# Designing a nanobody against Streptomyces chorismate mutase

The target, chorismate mutase from Streptomyces: MSPAPGPAAVRAVRGGITVAEDSPRQIADATRTLVGELLVRNGLERDAVISLIFTCSPDLTSDTPALALREDGWEVPALCAADTAWSGAPARTVRVLAHVTSCGPLAPVYLGDCAPTRPVQSPA

The starting nanobody, numbered sequentially along its chain: QLQLVESGGGLVQAGGSMRLSCAASGTFIIIEMGWHRQAPGKQRELVAKIRVDFTKYDDSVKGRFTISRDNTKNTVYLQMNSLKVEDTAVYYCAALVVGRGIESYWGQGTQVTVSS

This is the structural model for those sequences.
Amino acid sequence: MSPAPGPAAVRAVRGGITVAEDSPRQIADATRTLVGELLVRNGLERDAVISLIFTCSPDLTSDTPALALREDGWEVPALCAADTAWSGAPARTVRVLAHVTSCGPLAPVYLGDCAPTRPVQSPA
Amino acid sequence: QLQLVESGGGLVQAGGSMRLSCAASGTFIIIEMGWHRQAPGKQRELVAKIRVDFTKYDDSVKGRFTISRDNTKNTVYLQMNSLKVEDTAVYYCAALVVGRGIESYWGQGTQVTVSS
Repeated sequence: MSPAPGPAAVRAVRGGITVAEDSPRQIADATRTLVGELLVRNGLERDAVISLIFTCSPDLTSDTPALALREDGWEVPALCAADTAWSGAPARTVRVLAHVTSCGPLAPVYLGDCAPTRPVQSPA
Repeated sequence: QLQLVESGGGLVQAGGSMRLSCAASGTFIIIEMGWHRQAPGKQRELVAKIRVDFTKYDDSVKGRFTISRDNTKNTVYLQMNSLKVEDTAVYYCAALVVGRGIESYWGQGTQVTVSS
């Protein structure tokens, strides 16, 4: 029997997804997939989500993830920032930091070759 | 409301092939699509499902059936090869979506009959 979940609190969970190409449709579809998997894998309902902060790698310029969910009628606060360009950053990647109400614990979700690595001066 | 529109099905001889299609319509976050089947007098069982980064097949169809998805059309396909009489069943399209929570939607089903 796993330890009982803790009390509900504001918690954060990260994720990312590789986008097939820089197009509005592909960015929107990838964003929906990422958020959906983030919720499902963590047992979260849409009403548990407080806010979504997205980042896009510099090679994704044709649209913003923050608007993708509004077409689905989801009224969650969201914005998109530019991701930093660094030698270890994965290409064509949408990342998210979600603030949610949860009893925890939460697990990050990475779809495609976009999970961050902890560099011990790792090979880029 | 998600609507699932199935196509395909019918009568086929053992050893033959058939392709089922299921299109999802509506504005939904769809995280999984798949196929289940129900033979007369039996429980509905998973045949195959597809998510963004994996597929799963029932052992009885591995190597004969292939599930695929066209992400741009929200359409899932089931290619059924080397069909056997025991594959005879009503095949149902299914989807898992994110609504308030995780919601399941089902198609009306399409009959597949495999004759010897």

All structures and outcomes here are computed predictions, untested by experiment.

## 1. R51K

Q: Binder Arg51, in CDR2, forms a salt bridge with target Glu37 and lies near the like-charged target Arg41. True or false: the R51K variant and the starting design are predicted to bind about equally?

A: False; the variant is predicted to bind worse, so Arg51 stays. The variant cannot be placed reliably on the target, leaving its contacts unknown. Lysine keeps the positive charge, which suggests that arginine's longer reach or broader hydrogen-bonding group matters too.

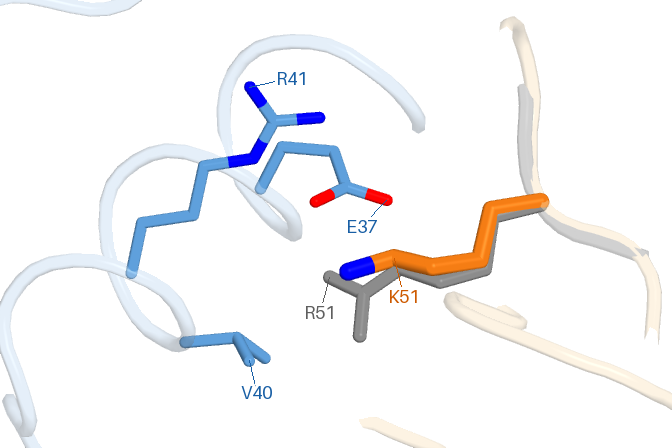
R51K laid onto the earlier design's pose, with the old side chain gray, the new one orange, and target Glu37, Val40 and Arg41 blue. Only one of the repeated predictions is pictured each time, with dashes for its possible hydrogen bonds; some don't hold up in repeat predictions, and the text doesn't count them.

## 2. G99A

Q: Binder Gly99, in CDR3, only grazes target Arg46. With G99A, is predicted binding increased, decreased or unchanged?

A: Essentially unchanged. Ala99 makes the same glancing contact, so the added methyl group seems to find nothing useful to do. The starting design remains the best so far.

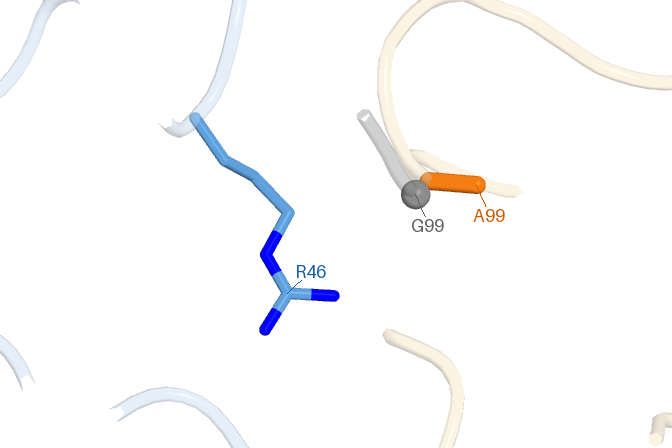
G99A beside target Arg46.

## 3. I31Y

Q: Binder Ile31, in CDR1, rests against Gly36 and Val40 on a target helix. Is I31Y harmful or helpful to predicted binding?

A: Harmful, apparently, and the change is dropped. No dependable bound arrangement emerges. Glycine has no side chain and lets a partner come close to the helix, so tyrosine's large ring may be too much for the space.

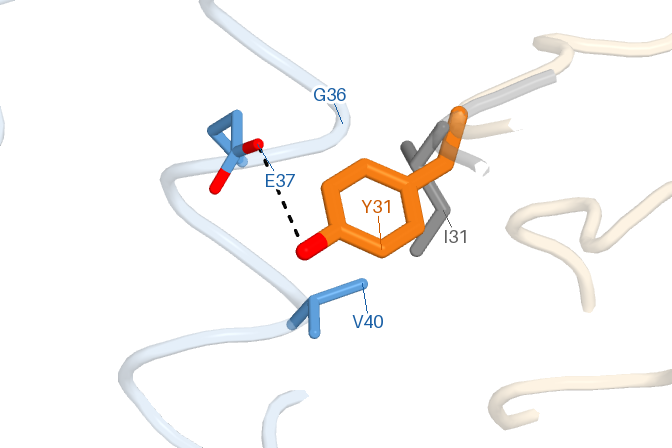
I31Y with target Gly36, Glu37 and Val40.

## 4. I29A

Q: Binder Ile29, in CDR1, nestles against target Arg32 and Trp74. In your opinion, does I29A push the predicted affinity up or down?

A: Down, so Ile29 stays. The variant's position on the target is uncertain. Isoleucine can cover both a tryptophan ring and the nonpolar stem of an arginine, and alanine is probably too short to do the same.

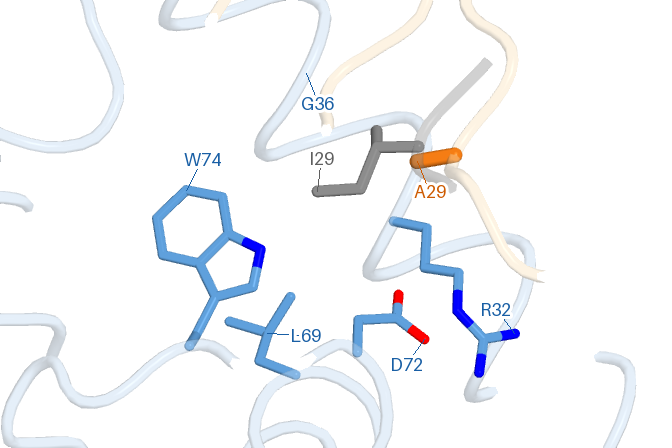
I29A with target Arg32, Gly36, Leu69, Asp72 and Trp74.

## 5. I31V

Q: I31V shortens the binder side chain that meets target Gly36 and Val40. Is it true that this variant and the starting design are expected to bind about equally?

A: No; the variant is predicted to bind better and becomes the best design so far. Val31 still sits against Gly36 and Val40, although binder Val98 loses its contact with target Arg46. Valine keeps the branched, nonpolar character of isoleucine with one carbon fewer, which may allow a closer fit to the helix.

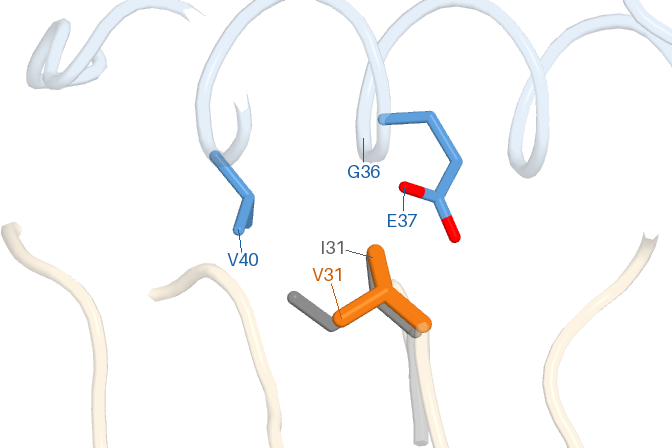
I31V with target Gly36, Glu37 and Val40.

## 6. T55I

Q: Binder Thr55, in CDR2, has no consistent contact with the target. Would you class predicted binding after T55I as increased, decreased or unchanged?

A: About unchanged, and the change is not kept. Ile55 also makes no lasting contact, so its extra nonpolar surface presumably has nothing on the target to bury itself against.

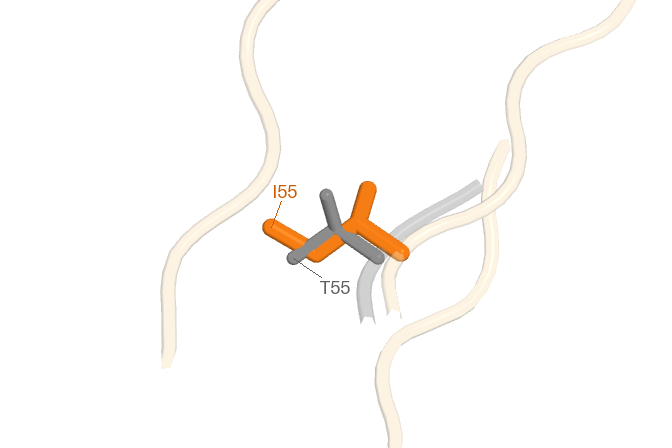
T55I, with no target residue near enough to be drawn.

## 7. F28S

Q: Binder Phe28, in CDR1, brushes target Asp72. Is F28S, which trades a ring for a small polar group, expected to be harmful or helpful?

A: Neither, apparently, so Phe28 stays. Ser28 touches Asp72 just as lightly, and binder framework residue Thr72 gains a backbone hydrogen bond to target Arg25 without evident benefit. The aromatic ring seems to contribute little to the interface.

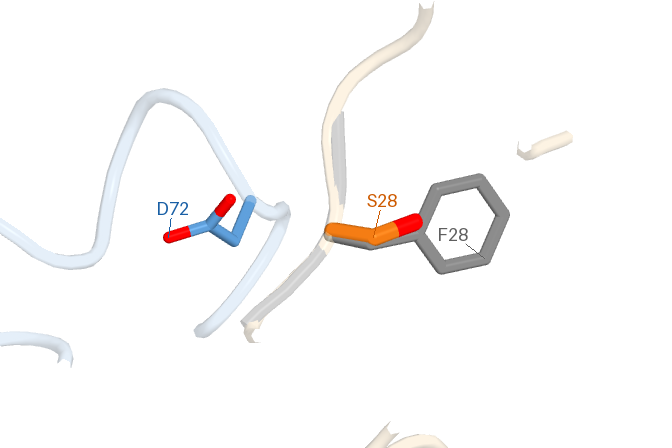
F28S beside target Asp72.

## 8. I29D

Q: I29D puts a negative charge where binder Ile29 meets target Arg32 and Trp74. Do you think the modelled affinity goes up or down?

A: Down, by a lot, and the change is discarded. The variant finds no convincing placement. Although aspartate could in principle pair with Arg32, it likely sacrifices nonpolar packing, is costly to shield from water, and brings its charge near the acidic target Asp72.

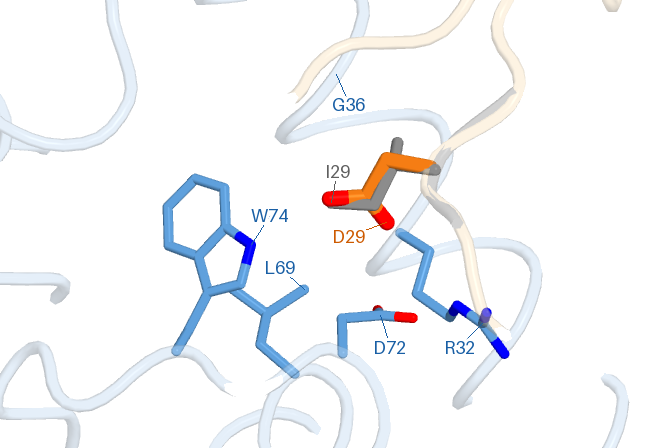
I29D laid onto the earlier design's pose, with target Arg32, Gly36, Leu69, Asp72 and Trp74.

## 9. I29M+V52S

Q: Binder Ile29 lies against target Arg32 and Trp74, while binder Val52, in CDR2, lies against target Thr33, Glu37 and Leu111. True or false: I29M+V52S is predicted to bind about as well as the best design so far?

A: False; it is predicted to bind far worse, and neither change is kept. Its contacts cannot be read with confidence. Methionine is more flexible than isoleucine, and serine gives up valine's nonpolar surface. Either or both could be responsible.

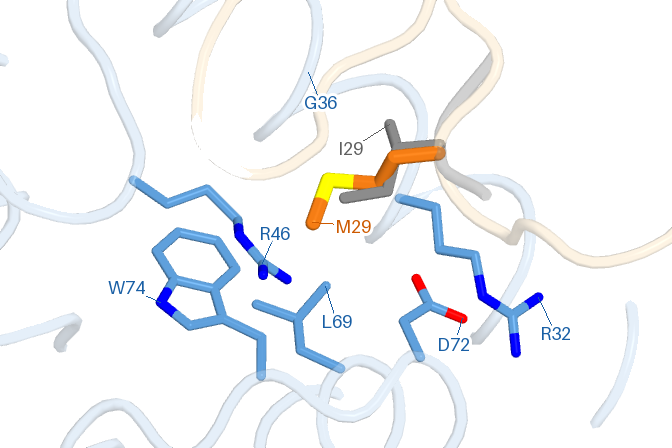
I29M with target residues including Arg32, Leu69, Asp72 and Trp74.

## 10. V31F

Q: Binder Val31 fits against target Gly36 and Val40. Does V31F leave predicted binding increased, decreased or unchanged?

A: Greatly decreased, so Val31 stays. There is no trustworthy model of the complex. Phenylalanine lacks tyrosine's hydroxyl, yet both do poorly here, which points to the bulk of the ring as the likely problem.

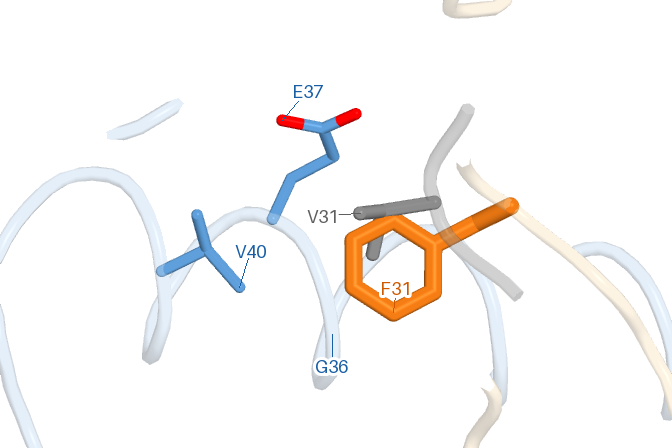
V31F with target Gly36, Glu37 and Val40.

## 11. T27N

Q: Binder Thr27, in CDR1, leans on target Asp72. Does T27N harm or help computed binding?

A: Neither, it appears, and Thr27 is retained. Asn27 replaces the packing contact with a hydrogen bond to the backbone of target Glu71. The exchange may come out even because an amide gives up bonds to water when it bonds to a protein.

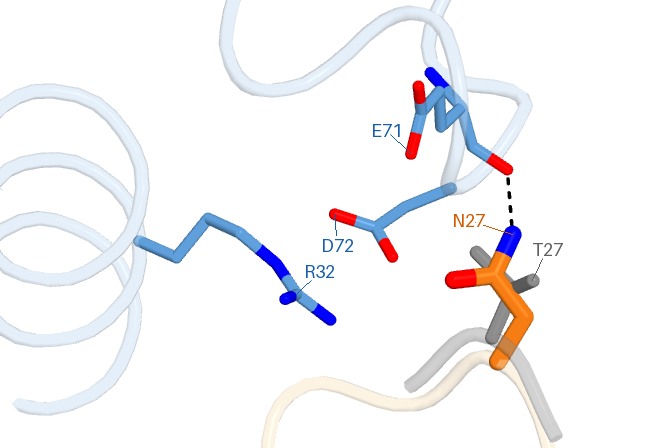
T27N with target Arg32, Glu71 and Asp72.

## 12. G101R

Q: Binder Gly101, in CDR3, is only just in contact with Glu45 in a target loop. What is your view: does G101R move predicted affinity up or down?

A: Up, and the best design so far now carries I31V+G101R. Arg101 packs against Glu45, offering surface that glycine lacks. The opposite charges may also attract, though no salt bridge is modelled.

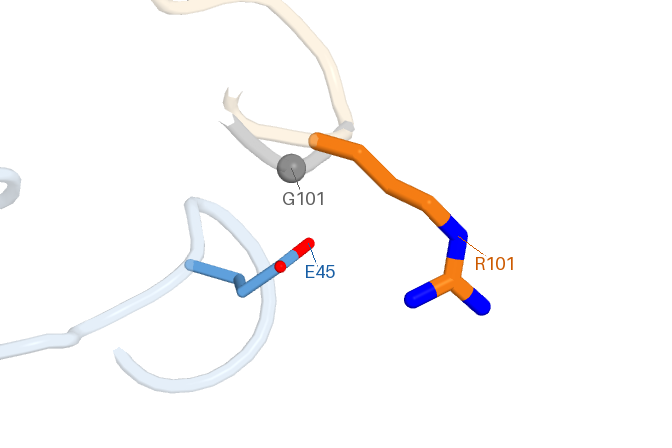
G101R beside target Glu45.

## 13. I29W

Q: Binder Ile29 now touches target Arg32, Asp72 and Trp74. The claim is that the I29W variant matches the best design so far in predicted binding. True or false?

A: False; it is predicted to bind worse and is set aside. Trp29 keeps those partners, reaches target Val35 and Leu69, and hydrogen-bonds to Asp72. These contacts do not explain the loss. The large ring might strain the surrounding fit, so touching more of the target is no guarantee of improvement.

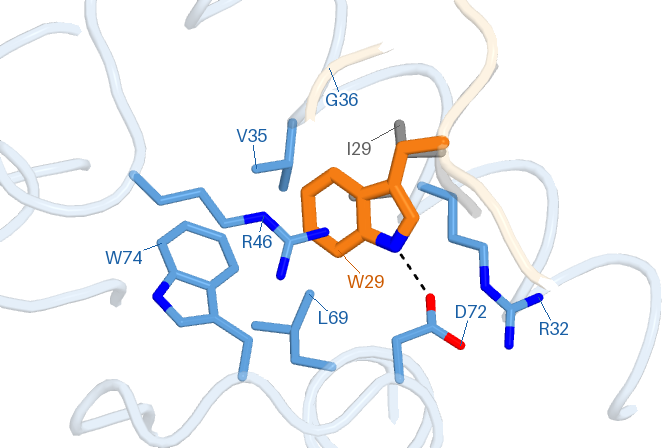
I29W with target residues including Arg32, Val35, Leu69, Asp72 and Trp74.

## 14. F28Q+R51F

Q: The backbone of binder Phe28 now hydrogen-bonds to target Arg32, and binder Arg51 pairs with target Glu37 near target Arg41. How would you classify predicted binding after F28Q+R51F: increased, decreased or unchanged?

A: Sharply decreased, and both changes are dropped. No reliable binding geometry results. Phenylalanine cannot form a salt bridge, and position 28 has already tolerated serine, so R51F is the likelier cause, although this variant does not isolate it.

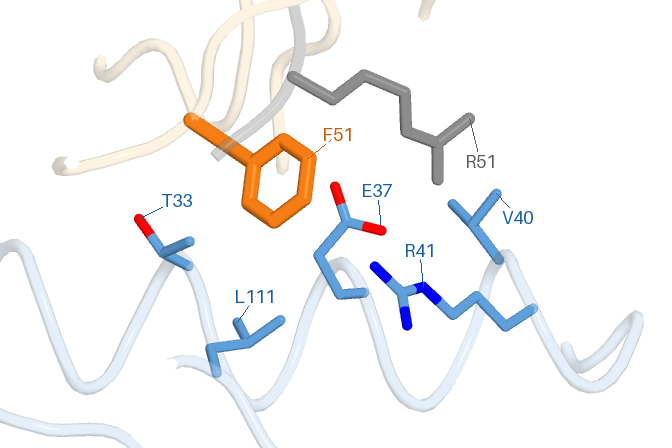
R51F with target Thr33, Glu37, Val40, Arg41 and Leu111.

## 15. R51K

Q: Binder Arg51 still bridges to target Glu37, close to target Arg41. On a design carrying I31V+G101R, is R51K harmful or helpful to predicted binding?

A: Harmful again, apparently, so Arg51 remains. This time the contacts can be read: Lys51 keeps the salt bridge and stays near Arg41, while binder Val98 gains a contact with target Leu39. Nothing in these contacts accounts for the decline. Arginine's flat, spread-out charged group may simply pair with Glu37 in a better geometry.

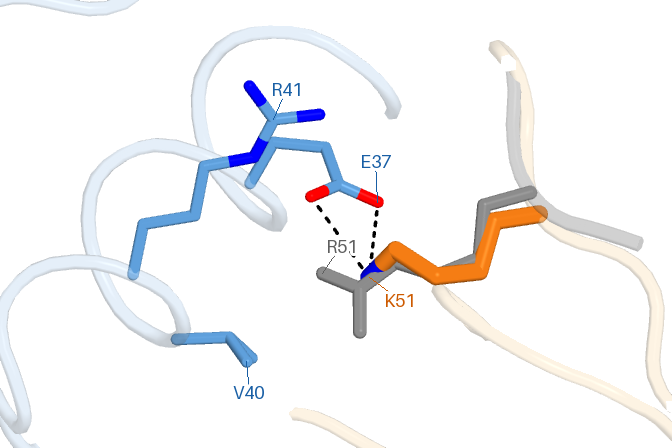
R51K with target Glu37, Val40 and Arg41.

## 16. F28A+S104T

Q: Binder Phe28 bonds to target Arg32 through its backbone, and binder Ser104, in CDR3, has no regular partner on the target. Would you say F28A+S104T pushes predicted affinity up or down?

A: Up, and both changes join the best design so far. Ala28 keeps the backbone hydrogen bond, and Thr104 has no regular partner either, so the contacts leave the gain unexplained. The loops may settle more favorably, but neither change can be credited alone.

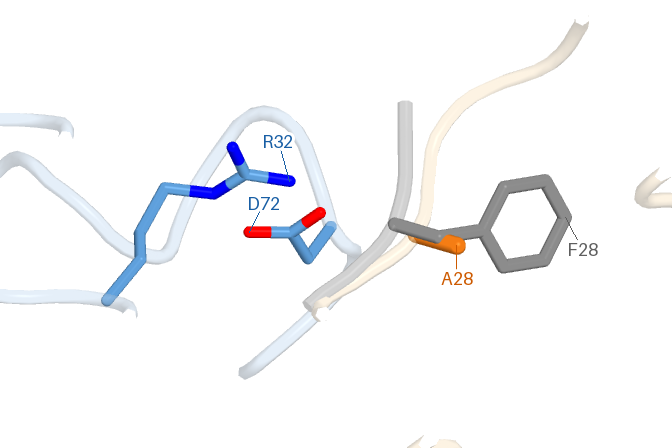
F28A with target Arg32 and Asp72.

## 17. D53I+R100Y

Q: Binder Asp53, in CDR2, forms a salt bridge with target Arg41. Binder Arg100, in CDR3, forms another with target Asp47, near the like-charged target Arg46. True or false: D53I+R100Y and the best design so far are predicted to bind about equally?

A: False; the variant is predicted to bind far worse and is not adopted. How it would sit on the target is unclear. Neither new side chain is charged, so the loss of salt bridges is a plausible cause, but the share due to each change is unknown.

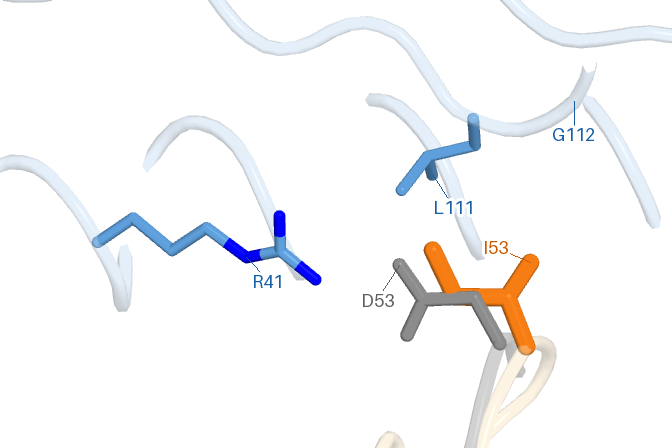
D53I laid onto the earlier design's pose, with target Arg41, Leu111 and Gly112.

## The final design and what the target favors

The best design overall carries F28A+I31V+G101R+S104T: QLQLVESGGGLVQAGGSMRLSCAASGTAIIVEMGWHRQAPGKQRELVAKIRVDFTKYDDSVKGRFTISRDNTKNTVYLQMNSLKVEDTAVYYCAALVVGRRIETYWGQGTQVTVSS

It is predicted to bind far better than the starting nanobody, with moderate confidence in the modelled interface.

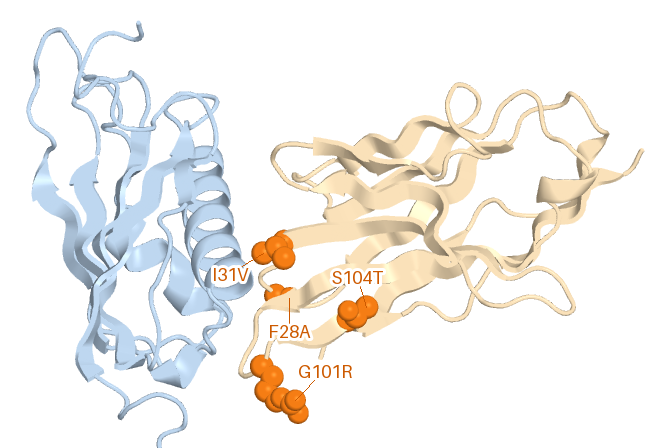
The final complex, with the target pale blue, the binder pale orange, and side chains that differ from the start as orange spheres.

The predictions favor compact, branched, nonpolar side chains against the target's helical surface. Binder position 31, over target Gly36 and Val40, does best with valine and poorly with aromatic rings. Binder position 29, against target Arg32, Asp72 and Trp74, prefers isoleucine to alanine, aspartate or tryptophan. Binder Val52, Val98 and Ile102 extend the packing, though none is tested on its own.

Around this patch, the predictions favor complementary charges. Binder Arg51 pairs with target Glu37, where even lysine falls short, and binder Arg101 improves on glycine beside target Glu45. The salt bridges from binder Asp53 to target Arg41 and from binder Arg100 to target Asp47 look worth keeping, although they are only tested together.

Binder positions 27, 28, 55 and 99 tolerate the single changes tried, and Ala28 with Thr104 is favored as a pair. What the predictions discourage is large rings at binder positions 29 and 31, a tiny or acidic side chain at 29, and uncharged replacements for the residues that form salt bridges.